The site on this VOC domain-containing protein from Pseudomonadota posed a problem of mixed chemistry. Nonpolar helix side chains lay beside charged groups and loop backbone, so a binder had to cover greasy surface without leaving buried polar atoms unpaired. All structures and binding effects described here were predicted by a model, and none was observed in an experiment.

Target sequence: MRFTVDRLDHIVLTVRDRIVSASWYQRVLGMDIEEYGRNNRVALSFGGQKINLRPENAEGWETAEGASAGTSDLCFTTAIPSADVIRHLEACGVAVIEGPVARLGALGPITSVYCRDPDGNLIELASYKG

Starting minibinder, 82 residues: DIIRLLLRMLQLFDEARKRYGSPEERARAMASILERAVGRVSDPEEIARVFRAALAYVRSSYADPELVEAFRRRAEELERRQ

The two are predicted to dock like this:
């Protein structure tokens, strides 16, 4: 048997403020906010995947050794054409850092638009449909 | 609870931003929303949390520096009166 993995199930994103991040991702990226557990943990769900929002100073929650807010560089795919992504970001009051630009995604050519989340993480919004 | 109150307040900020055209009108509306949210809590730690979330969200989530500064000024004045 050859060992393999299928796909990324979830990540843990270190954030300065879970409520600020959750609100931003819901408004800007259309994710759903989930509250979980007795510790009032907050997660974001989208596309059969999840982002767990870990407060920067959380105790008892093991994570990456170098974790701090603003250190992530994430690409999300969308069926929305890049021109409409740009219009959506403008409507949300979010600055477009770069784009539309041609890039290569995991499945081939993409058109990408970049912005930053509340902690300064780099967010790439990639369209395979241009 | 406090989490739901915070999420609702920030949703109302986003709605006010879309409804009003000038940064000053937007900031005034958002400060009014903040004041109402503060009025729904009495614990000093929760009050501080409401101000922290509001200031952090506006500073980190909106591109318009005029809106950000106008809101910051109004929010900090309100906080001093608490």
């Amino acid at each position: 048997m050859r060992f393999t993995v299928d796909r990324l199930d979830h990540i843990v994103l270190t954030v300065r403020d879970r409520i600020v991040s959750a609100s931003w991702y819901q408004r800007v990226l259309g994710m759903d906010i989930e509250e979980y557990g007795r510790n009032n943990r907050v997660a974001l769900s989208f596309g059969g995947q999840k982002i767990n929002l870990r407060p920067e100073n959380a105790e008892g929650w093991e994570t990456a050794e170098g974790a701090s807010a603003g250190t992530s560089d994430l690409c999300f795919t969308t069926a929305i054409p890049s021109a409409d992504v740009i219009r959506h970001l403008e409507a949300c009051g979010v600055a477009v850092i770069e784009g539309p630009v041609a890039r290569l995604g995991a499945l081939g050519p993409i058109t990408s638009v970049y912005c930053r989340d509340p902690d300064g993480n780099l967010i790439e919004l990639a369209s395979y449909k241009g | 609870d406090i989490i739901r109150l915070l999420l609702r307040m920030l949703q109302l900020f986003d709605e006010a931003r879309k409804r009003y055209g000038s940064p000053e009108e937007r900031a005034r509306a958002m400060a009014s929303i903040l004041e109402r949210a503060v009025g729904r809590v009495s614990d000093p730690e929760e009050i501080a949390r409401v101000f922290r979330a509001a200031l952090a969200y506006v500073r980190s989530s909106y591109a318009d520096p005029e809106l950000v500064e106008a809101f910051r000024r109004r929010a900090e004045e309100l906080e001093r009166r608490q």

At the start, binder helix 1 laid I3, L6, L7 and L10 against target I19, while its D14 formed a salt bridge with target R27. From helix 3, Y57 rested on target V20, S23 and W24 and hydrogen-bonded to R27. Each round changed the parent, the best design up to that point, and was judged against it.

Round 1 tried A53V in helix 3, and the modelled interaction got stronger. Alanine had only grazed target D17 and V20, whereas valine reached target I19. Its added methyl groups probably filled some space beside that nonpolar side chain. This design became the parent.

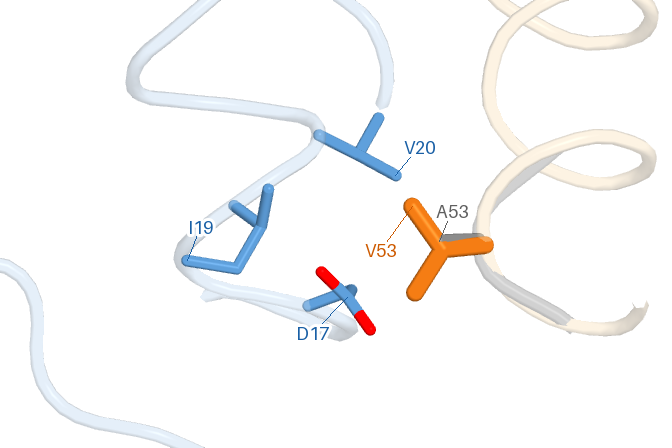
A53V near target D17, I19 and V20, with the old side chain gray, the new one orange and target residues blue. These views use one predicted model apiece and draw its polar contacts as dashes; only those that persist from model to model count as bonds in the text.

In round 2, the loop change A63S left predicted binding about the same. Serine kept alanine's backbone hydrogen bond with target G93 and its contact with A95, and its hydroxyl also bonded to the G93 backbone. That bond may only have repaid the cost of taking the hydroxyl out of water. The parent stayed.

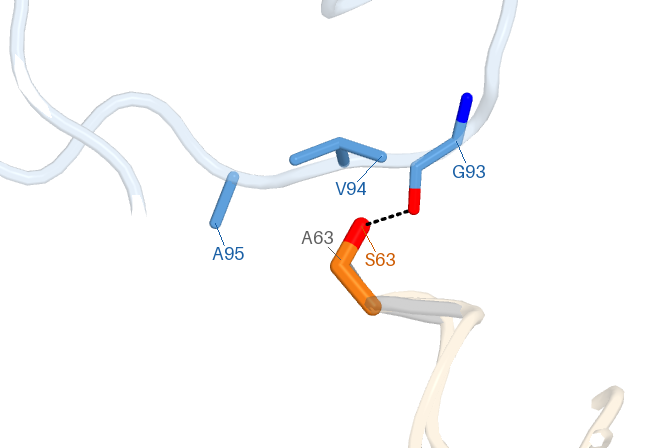
A63S beside target G93, V94 and A95.

Round 3 made Y57Q, which was expected to give a weaker binder. Glutamine hydrogen-bonded to target S23 but gave up the ring's packing on V20, S23 and W24 and the bond to R27. The pose shifted, with binder D1 and R4 now bonding to target N40 and binder L7 moving from target I33 to V42. A flexible amide seemed a poor substitute for a broad ring, and it was dropped.

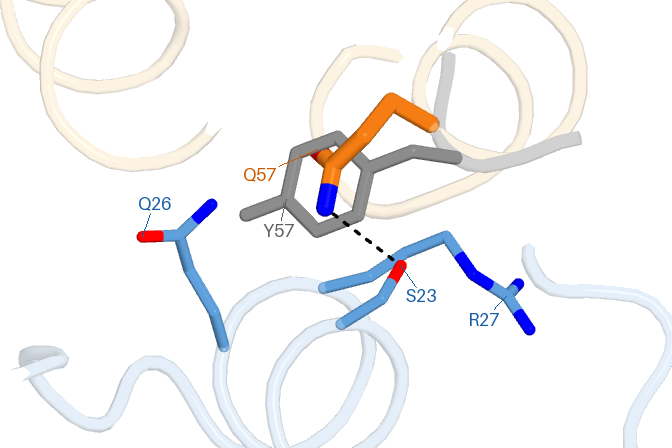
Y57Q with target S23, Q26 and R27, the old binder laid onto the new pose.

With K18Q and Y57R in round 4, the modelled interaction became far weaker. The variant could not be placed reliably, so its contacts were unknown. Binder K18 had merely brushed target A91, making the loss of tyrosine the likelier cause, particularly as arginine would bring positive charge near target R27. The changes were not tested apart, and neither was kept.

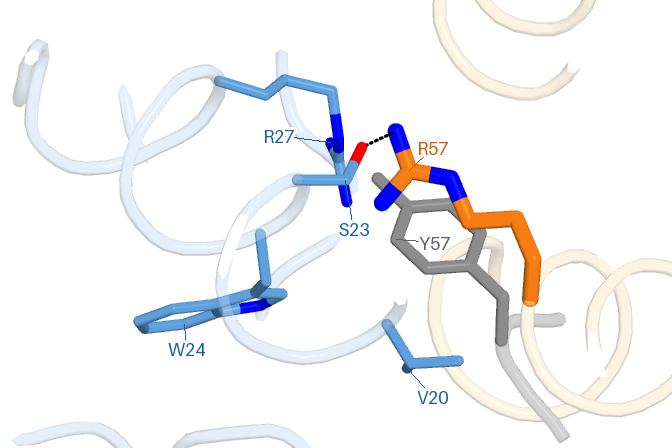
Y57R with target V20, S23, W24 and R27.

Round 5 paired L7D with S60A, and a far weaker binder was predicted. Leucine had covered target I19 and I33, while aspartate scarcely reached S23, and binder V53 also lost its hold on target I19. Alanine at 60 still met target P118. Putting a short, charged group over nonpolar surface probably did most of the harm. Both changes were discarded.

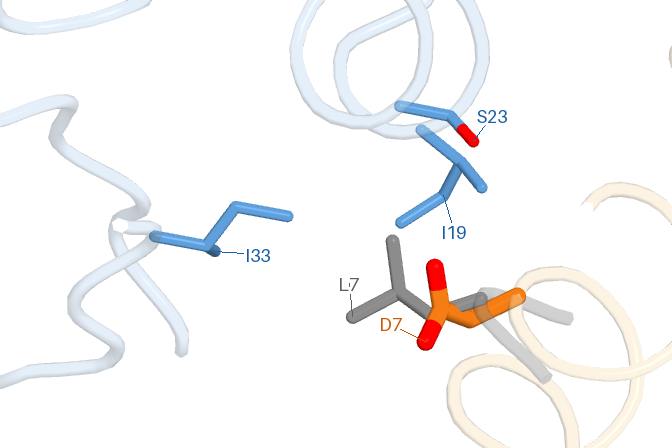
L7D near target I19, S23 and I33.

L10A and Y57G together weakened the modelled interaction in round 6. Leucine's packing on target I19 and S23 shrank to a faint touch on S23, and glycine retained only a trace of tyrosine's contact with target V20. Binder R17 also came near the like charge of target R27. Either truncation could have cost useful buried surface, and the parent was retained.

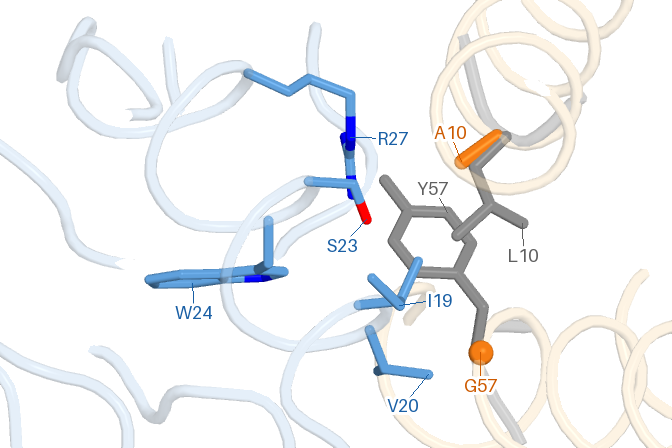
Y57G and L10A against target I19, V20, S23, W24 and R27.

Round 7 combined R17M and V53Y, giving what was expected to be a far weaker binder. No dependable pose emerged. In the parent, arginine had bonded to the backbone of target A91 and leaned on C92, and valine had fitted against target I19. Losing that bond or crowding the valine's space could have been responsible. Neither change went forward.

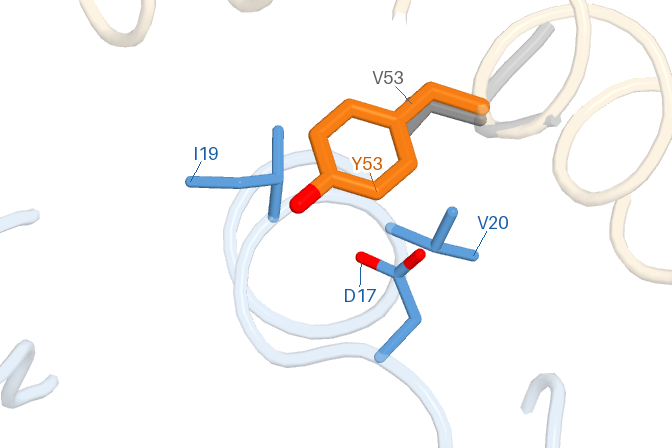
V53Y beside target D17, I19 and V20.

Round 8 brought I3N and L7F to helix 1, and the modelled interaction strengthened. Isoleucine had lain against target I19, E35 and N40; asparagine stayed on I19 and hydrogen-bonded to E35. Phenylalanine kept leucine's contacts with target I19 and I33 and extended to A22. An amide plausibly suited the acidic edge and a ring the nonpolar patch, but their contributions could not be separated. Both entered the parent.

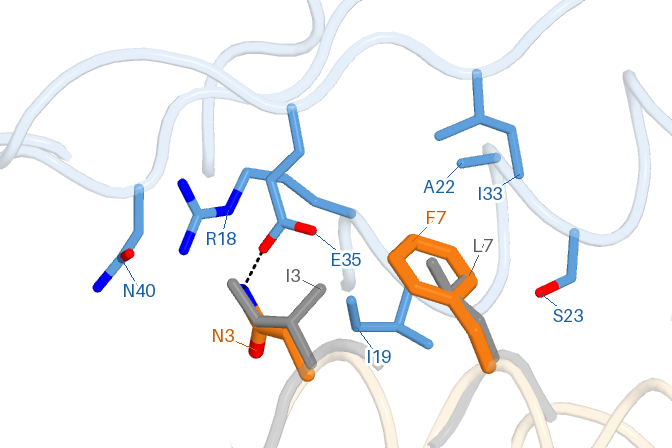
L7F and I3N among target I19, A22, I33, E35 and N40.

For V53Y with Y62L in round 9, predicted binding was far weaker, and the complex had no trustworthy arrangement. Binder Y62 had only skimmed target R27, C92 and G93, while V53 had sat on target I19. The resemblance to round 7 suggested that tyrosine was too bulky at 53, although it was never tried alone. The parent stood.

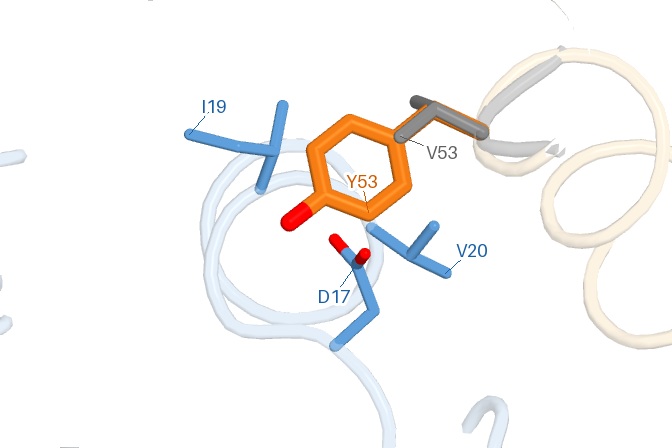
V53Y with target D17, I19 and V20, the variant laid onto the earlier design's pose.

Round 10 introduced L6K and R17K, and the modelled interaction got far weaker. Lysine at 6 still lay on target I19, as leucine had, but carried a charge toward nonpolar surface. Lysine at 17 lost arginine's bond to the target A91 backbone and made only glancing contact with A91, C92 and G93. Either effect might have mattered, and the pair was set aside.

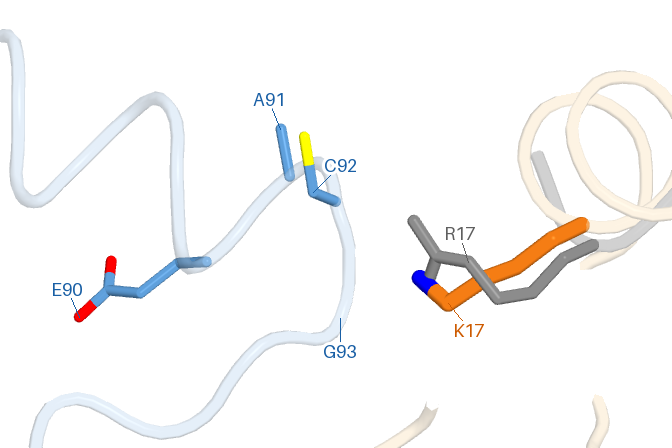
R17K near target E90, A91, C92 and G93.

The round 11 variant, R17F with A63S, was expected to be a stronger binder. Phenylalanine traded the bond to target A91 for packing on C92 and G93, and serine again bonded to the G93 backbone. Elsewhere, the backbone of binder S61 gained a hydrogen bond to target R27, while binder V53 eased away from target I19. Since A63S alone had made little difference, the ring was the likelier contributor, though that test had used an earlier parent. Both changes were carried forward.

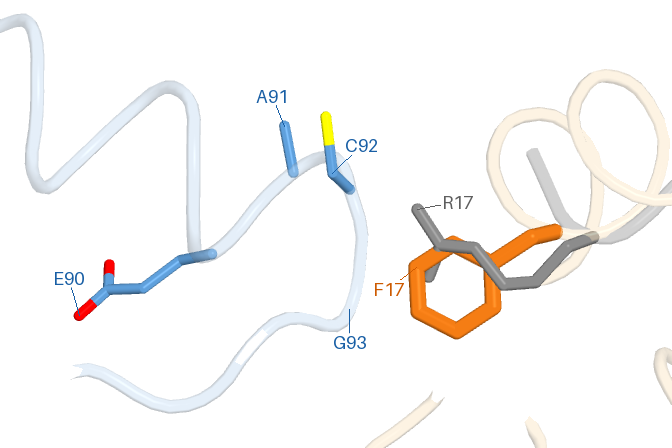
R17F beside target E90, A91, C92 and G93.

Round 12 made I33V in binder helix 2 and E77A in helix 4, leaving the modelled interaction essentially unchanged. Neither position had lasting contact with the target before or after, which fitted the result. The parent was kept.

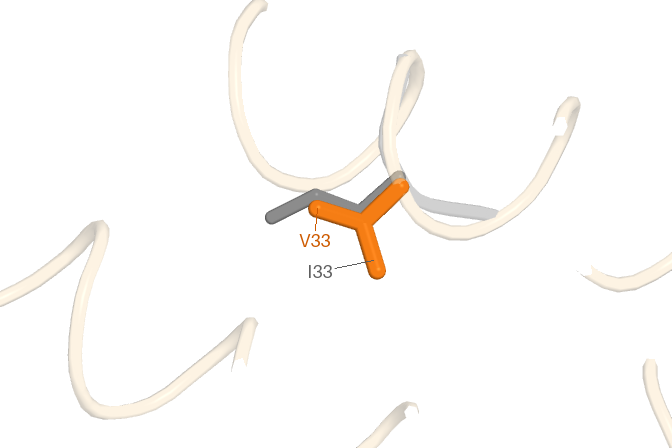
Binder change I33V, with no target residue close enough to draw.

F7E and S61Y followed in round 13, and the prediction was a far weaker binder. Glutamate held on to target I19 but lost the ring's packing on A22, I33 and E35, instead placing negative charge near E35. Tyrosine at 61 met target W24, V28 and C92, but the backbone bond to R27 disappeared. The result echoed round 5 in arguing against an acid at 7, although both rounds included another change. The variant was dropped.

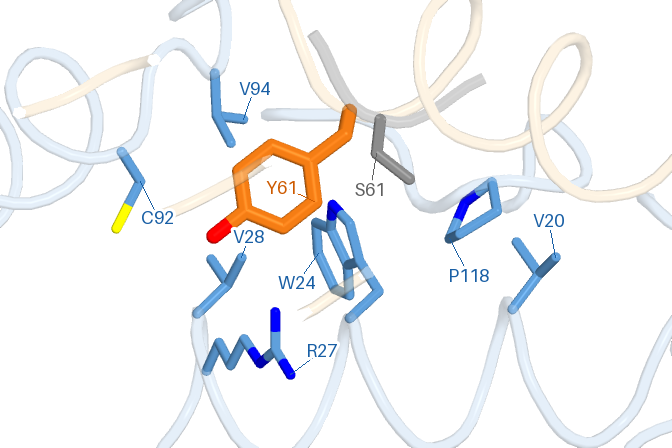
S61Y among target W24, R27, V28 and C92.

In round 14, V53A and S60T left predicted binding about level. Threonine touched target P118 as serine had. Valine by now only grazed target D17, I19 and V20, which may explain why returning to alanine seemed to cost little despite round 1. The parent remained in place.

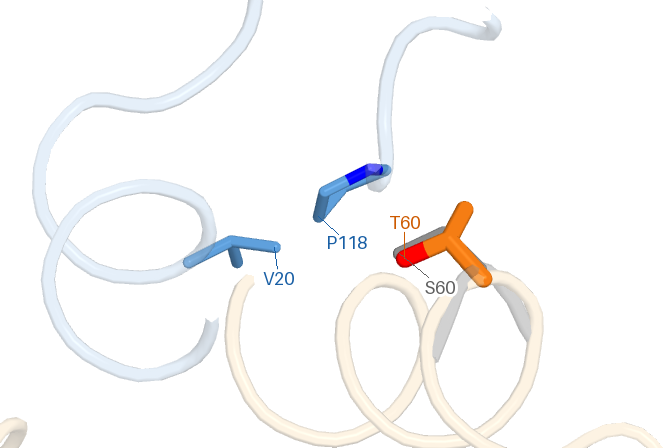
S60T near target V20 and P118.

Round 15 tested S42T, and the modelled interaction held steady. This binder loop position made no persistent target contact with either side chain, and the change was not adopted.

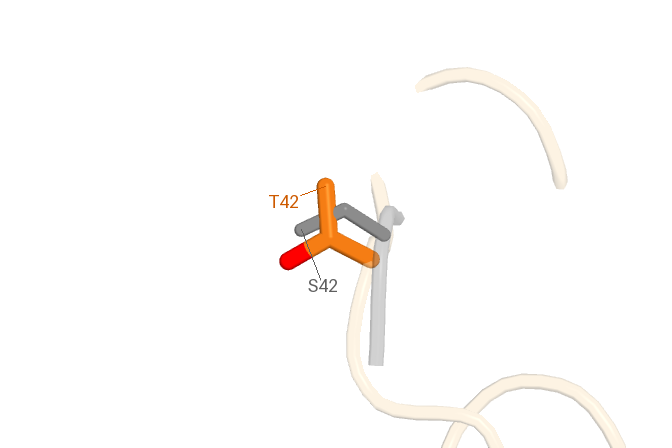
S42T, with no target residue near enough to be shown.

Round 16 joined L6F to K18V, and the modelled interaction got weaker. Position 6 still rested on target I19 and position 18 still barely reached target A91, but binder L10 lost its packing on I19. The larger ring may have displaced its neighbour, though K18V could not be excluded. Neither change was kept.

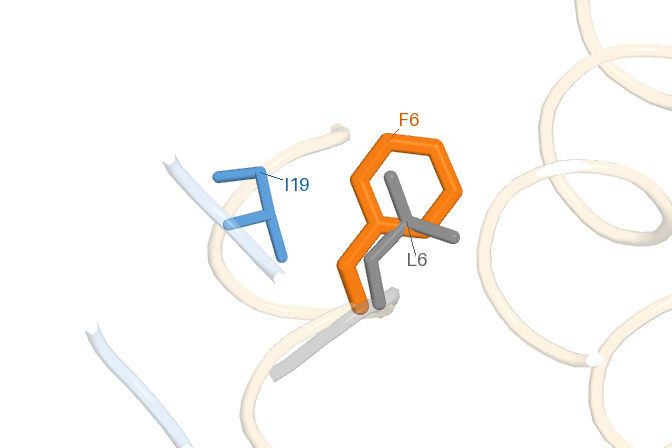
L6F beside target I19.

The best design overall came from round 11 and carried I3N, L7F, R17F, A53V and A63S. Its interface was predicted with confidence, and it was expected to be a far stronger binder than the start.

Final sequence: DINRLLFRMLQLFDEAFKRYGSPEERARAMASILERAVGRVSDPEEIARVFRVALAYVRSSYSDPELVEAFRRRAEELERRQ

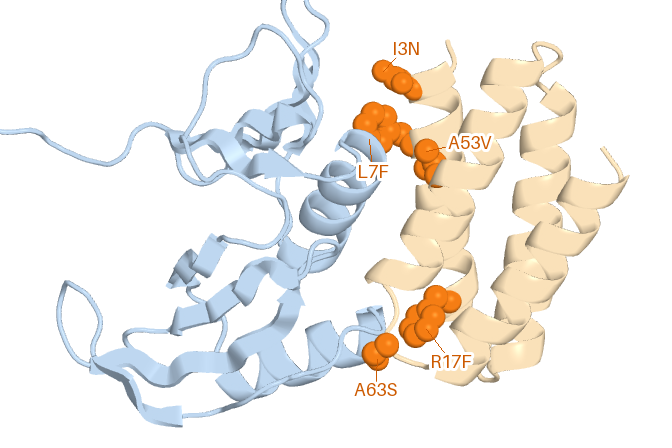
The whole final complex, with the target pale blue, the binder pale orange and side chains that differ from the start as orange spheres.

The predictions favored a binder that surrounded target I19 with nonpolar side chains, namely leucines at 6 and 10 and phenylalanine at 7, with asparagine at 3 bonding to target E35. They favored tyrosine at 57 across target V20, S23 and W24, with target R27 held by that tyrosine, binder D14 and the backbone of binder S61. Along target C92 to A95, the preferred pairing was phenylalanine at 17 and a small residue at 63 bonded to the G93 backbone. Small side chains suited binder positions 53 and 60. The clearest thing to avoid was replacing Y57. Paired changes also argued against acids at 7, tyrosine at 53, and lysine or a bulky ring at 6.